# A minibinder against a prefoldin beta subunit

Our target is prefoldin subunit beta from a Thermoprotei archaeon, part of a chaperone that captures unfolded proteins. The site combines two helices with a pair of strands and their loops.

Here is the target: MSTTIDLRNLPPHLQAEIGRLQQLQEQLQMLIMRRQQWENELREIESAISELEKISENTPVYKIAGPILVASTRDKALQDLKERREIVELHIKTLSRQESLLRKQIEELSKKVSEELSRLRQQAQQTAG

And here is the 64-residue starting binder: MSASTRRALRRALRAALRAYLRRARDDDDDGRRGRRRYPYLAVKINPDGSVEVHFISARRARRQ

The binder's first strand pairs with the target's backbone at P60, Y62 and I64. Its helix covers the neighboring hydrophobic surface, and its second strand meets a target helix. Every structure and binding effect we discuss is computed, not measured.

## L17->W + G34->E

It seems from the prediction that L17->W + G34->E is unfavorable to binding. The binder's L17 nestles against target P67, I68 and L69, while G34 grazes target E44. The mutant cannot be placed reliably. Tryptophan may be too bulky, or glutamate may be repelled by E44.

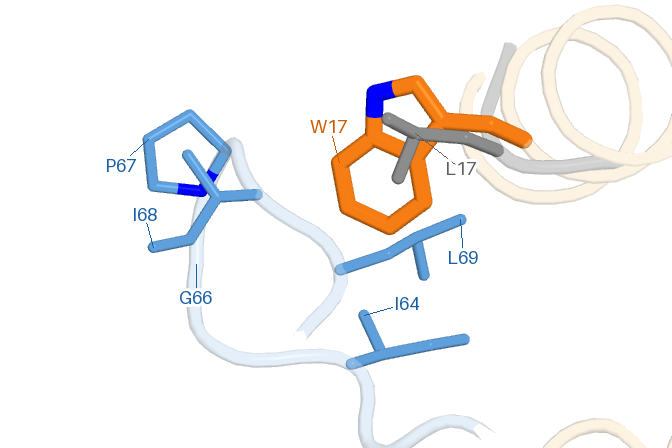
L17->W beside target P67, I68 and L69, with old side chains gray, new ones orange and target residues blue. In every panel, a dashed line is a polar contact in that particular model; some don't hold up in repeat predictions, and the text doesn't count them.

## R37->H + R62->Q

The binder bearing R37->H + R62->Q is predicted to stick about as well as the running best. Position 37 trades a salt bridge with target E41 for a hydrogen bond to target E44, which loses its contact with binder A58. Position 62 stays unengaged. The salt bridge looks replaceable, and we keep the starting binder.

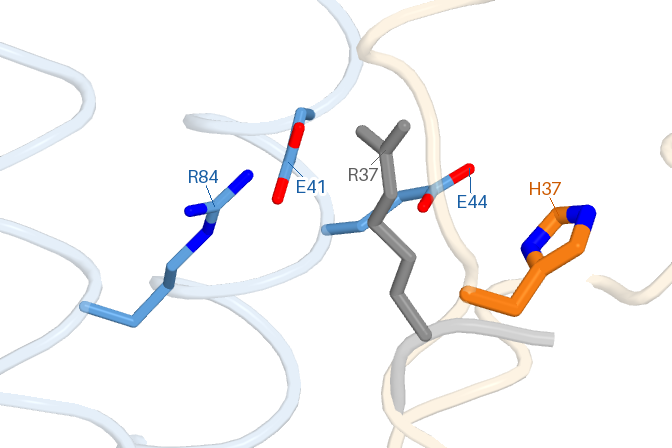
R37->H near target E41, E44 and R84.

## F55->Y + I56->E + R60->S

Bearing F55->Y + I56->E + R60->S, the binder is expected to bind less strongly, and its placement becomes uncertain. Binder F55 and R60 make little or no contact, but I56 rests against target A48, E51 and L52. Putting a negative charge on that partly greasy patch, beside another glutamate, is the likeliest problem.

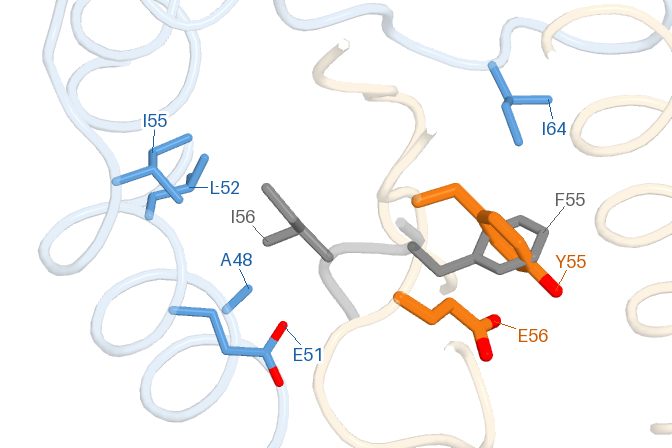
I56->E and F55->Y, overlaid on the earlier pose, near target A48, E51, L52 and I64.

## P39->A + A42->V

In the model, P39->A + A42->V appears favorable to binding. Alanine keeps proline's backbone hydrogen bond and packing with target I64, while valine turns a glancing contact with target I55 into real packing. Both changes could make a more regular strand. Binder R37 loses its salt bridge, but A58, R59 and A61 gain contacts with target I45, E44 and Q37, respectively. This becomes the running best.

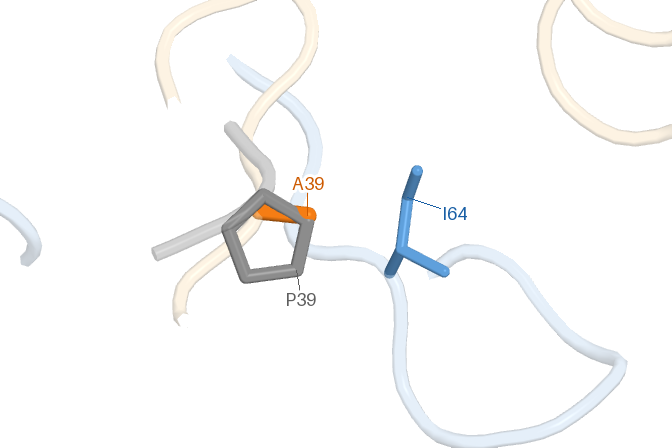
P39->A beside target I64.

## L41->R + F55->L + Q64->N

The binder bearing L41->R + F55->L + Q64->N is predicted to stick far worse than the running best, with no dependable pose. Binder L41 sits against target I64 and L69, where a charge would probably be costly to bury. The other mutations shrink side chains touching target I64, R34 and Q37, and may contribute.

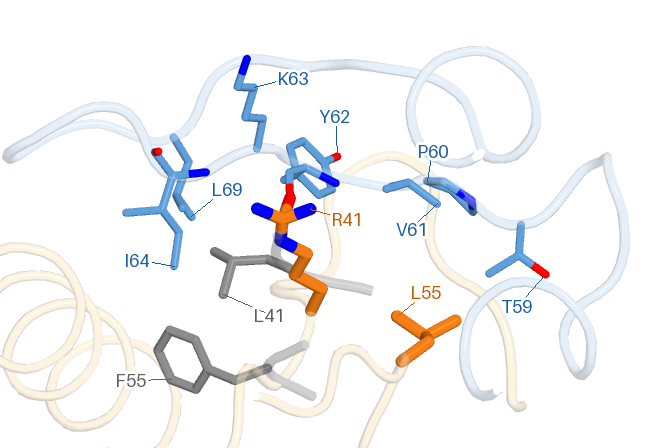
L41->R and F55->L near target Y62, I64 and L69.

## R59->S + A61->V

With R59->S + A61->V, computed binding strength is essentially unchanged. Serine keeps the backbone hydrogen bond to target E44 and replaces arginine's packing there with another hydrogen bond. Valine, like alanine, touches target Q37 and W38 and bonds through its backbone to target E41. Binder Q64 loses its contacts. The preserved backbone bonds may explain the tolerance; the running best stays.

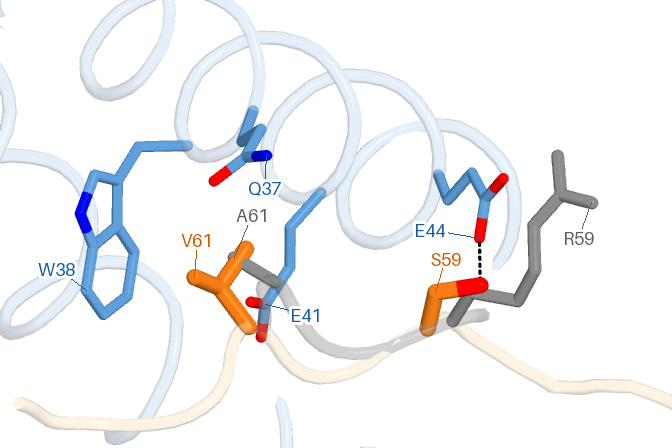
A61->V and R59->S near target Q37, W38, E41 and E44.

## L9->A + L13->F + I56->A

It seems from the prediction that L9->A + L13->F + I56->A is highly unfavorable, leaving no trustworthy pose. Binder L9 only brushes target Y62, but L13 fits against Y62 and L69, and I56 covers target A48 and L52. Phenylalanine may crowd one patch while alanine leaves the other underfilled.

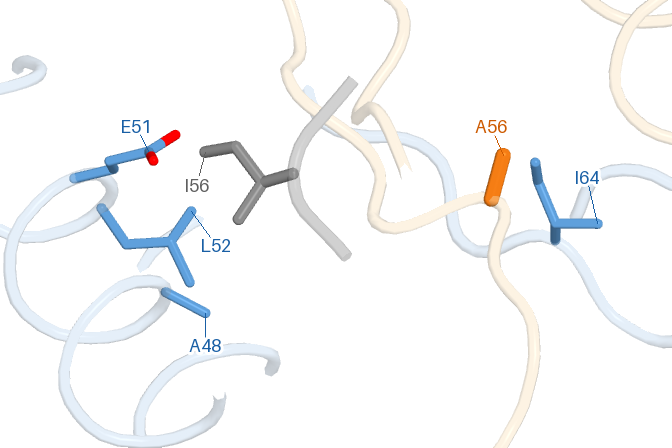
I56->A, overlaid on the earlier pose, near target A48, E51 and L52.

## R60->L + Q64->H

The binder bearing R60->L + Q64->H should, by computation, stick about as well as the running best. Position 60 largely withdraws from target E41. Position 64 loses its hydrogen bond to target Q37 and now just skims target R34. These loop contacts appear dispensable, and neither mutation is kept.

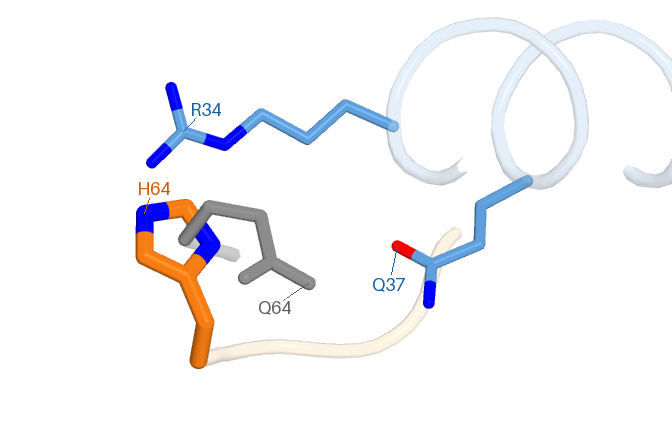
Q64->H near target R34 and Q37.

## R36->D + L41->F

Bearing R36->D + L41->F, the binder is predicted to bind more strongly, and we carry both forward. Position 36 has no lasting target contact before or after. Phenylalanine retains leucine's backbone bond to target Y62 and its packing against target I64 and L69. The larger ring may fill that space better, although the charge reversal could also help.

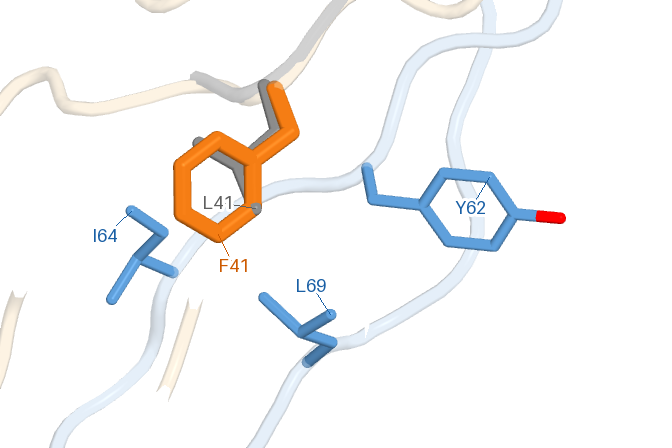
L41->F among target Y62, I64 and L69.

## Y20->K + R60->K

In the model, Y20->K + R60->K proves highly unfavorable to binding. Binder Y20 lies against target I64, and lysine abandons that contact. Position 60 loosens from target E41, and binder R59 stops packing against target E44. Since leucine was tolerated at 60, losing the aromatic ring is the more plausible cause.

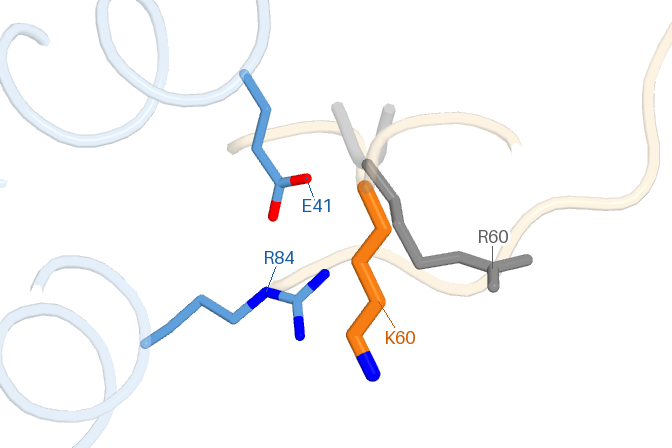
R60->K near target E41 and R84.

## F41->Y + R59->K

The binder bearing F41->Y + R59->K is expected to stick far worse, and the model cannot settle on a pose. Tyrosine would bring a hydroxyl toward hydrophobic target I64 and L69, perhaps without a bonding partner. Lysine keeps the positive charge beside target E44, so it looks milder, but we cannot separate the two.

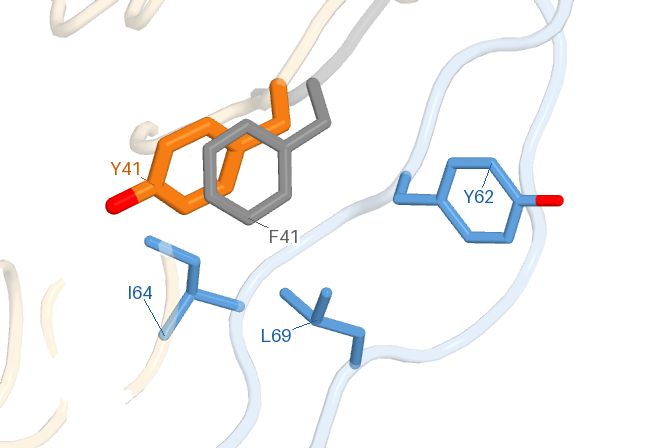
F41->Y among target Y62, I64 and L69.

## L17->K + L21->F + A39->L

With L17->K + L21->F + A39->L, predicted binding is much weaker and the pose is unresolved. Binder L17 covers target I68 and L69, L21 meets target P67, and A39 adjoins target I64. Adding a charge and two larger side chains could disrupt this close hydrophobic fit in several ways.

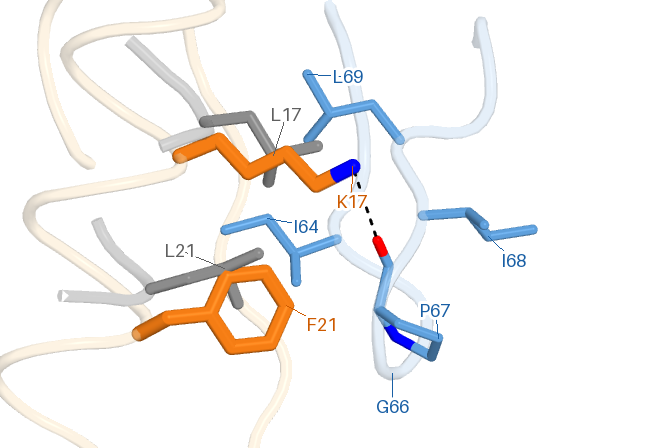
L17->K and L21->F near target P67, I68 and L69.

## Y20->N + R59->K

It seems that Y20->N + R59->K is highly unfavorable to computed binding, with no reliable placement. Small, polar asparagine is unlikely to cover target I64 as tyrosine does, echoing the lysine result at 20. Yet R59->K, beside target E44, now appears in two poor mutants, so it remains a suspect.

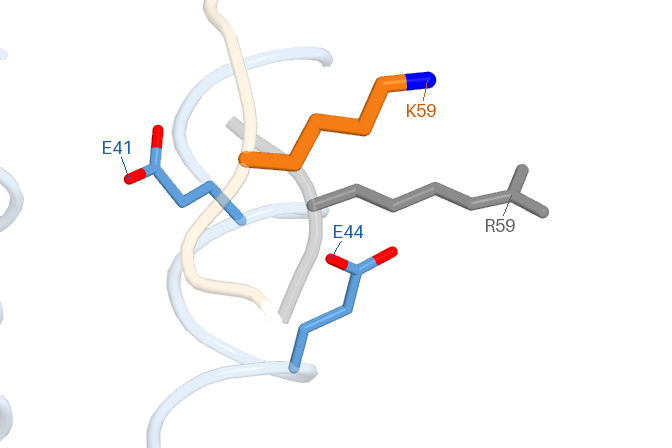
R59->K near target E41 and E44.

## F41->L + A61->P

The binder bearing F41->L + A61->P is predicted to stick worse than the running best. Leucine keeps the same target partners, Y62, I64 and L69. Proline loses alanine's contacts with target Q37, W38 and E41, including the backbone hydrogen bond. Proline is rigid and has no amide hydrogen, which may explain this, though giving up phenylalanine could also cost something.

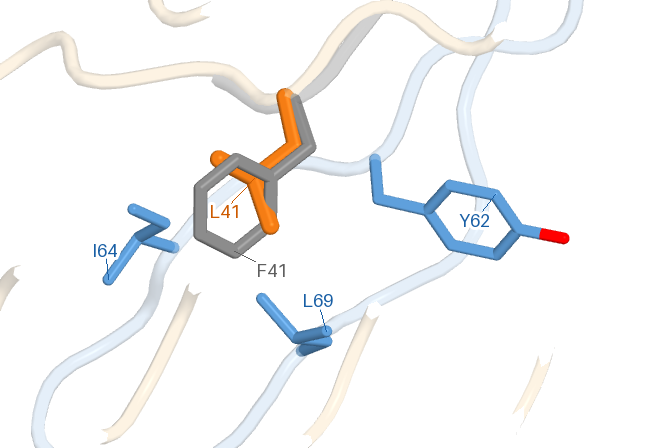
F41->L among target Y62, I64 and L69.

## L13->T + L17->K + L21->M

Bearing L13->T + L17->K + L21->M, the binder is expected to bind far less strongly, and no convincing pose emerges. These binder leucines form a helical stripe over target Y62, P67, I68 and L69. Threonine and lysine make that stripe more polar, probably spoiling the match.

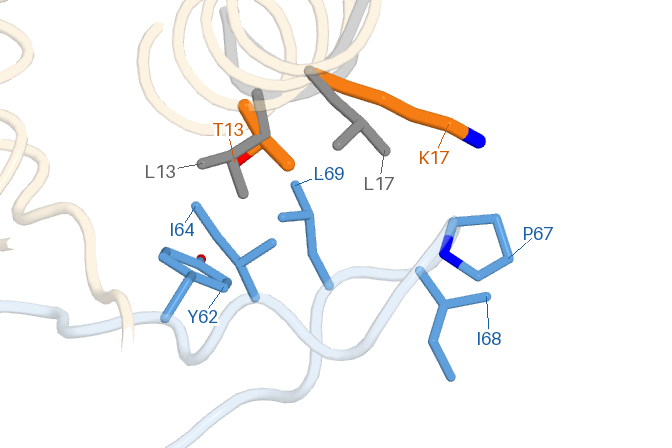
L17->K and L13->T near target Y62, P67, I68 and L69.

## D26->R + R35->Y + R60->G

In the model, D26->R + R35->Y + R60->G appears favorable to binding, so all three are kept. Positions 26 and 35 remain unengaged, and glycine at 60 only grazes target E41. Binder R37 regains its salt bridge with E41 and also leans against the like-charged target R84. Removing R60 may free E41 for R37, but the contacts do not settle the cause.

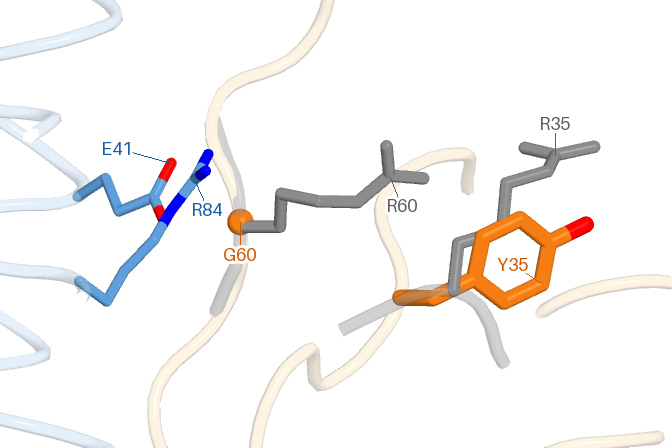
R60->G and R35->Y near target E41 and R84.

## What this target wants

The overall best carries D26->R + R35->Y + R36->D + P39->A + L41->F + A42->V + R60->G. It is predicted to bind far better than the start, with a confidently modelled interface.

Its sequence is: MSASTRRALRRALRAALRAYLRRARRDDDDGRRGYDRYAYFVVKINPDGSVEVHFISARGARRQ

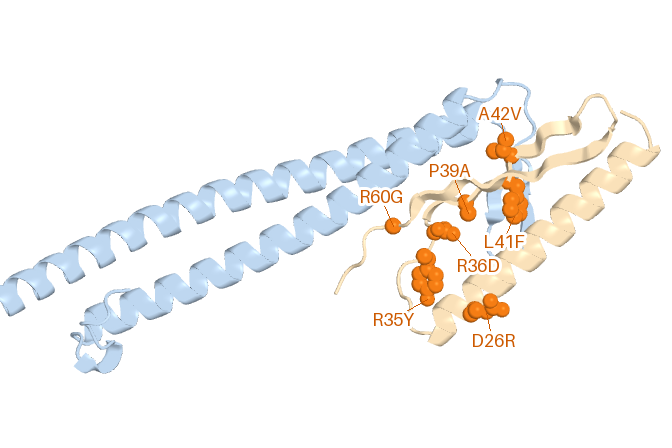
The final complex, with the target pale blue, the binder pale orange and changed side chains as orange spheres.

The predictions favor a binder strand whose positions 39, 41 and 43 pair with the backbone of target I64, Y62 and P60. They favor alanine at 39, phenylalanine at 41 and valine at 42, the last against target I55. Binder Y38 and Y40, never varied, reach target L81 and A77.

Around that strand, the models prefer hydrophobic cover: binder leucines 13, 17 and 21 over target Y62 and P67 through L69, Y20 over target I64, and I56 against target A48 and L52. Binder positions 59 and 61 supply backbone bonds to target E44 and E41, while 60, 62 and 64 tolerate change.

Although mutations always came in groups, the predictions argue against charged or polar replacements at binder positions 13, 17, 20, 41 and 56, and suggest caution with extra bulk on the helix face, lysine at 59 and proline at 61.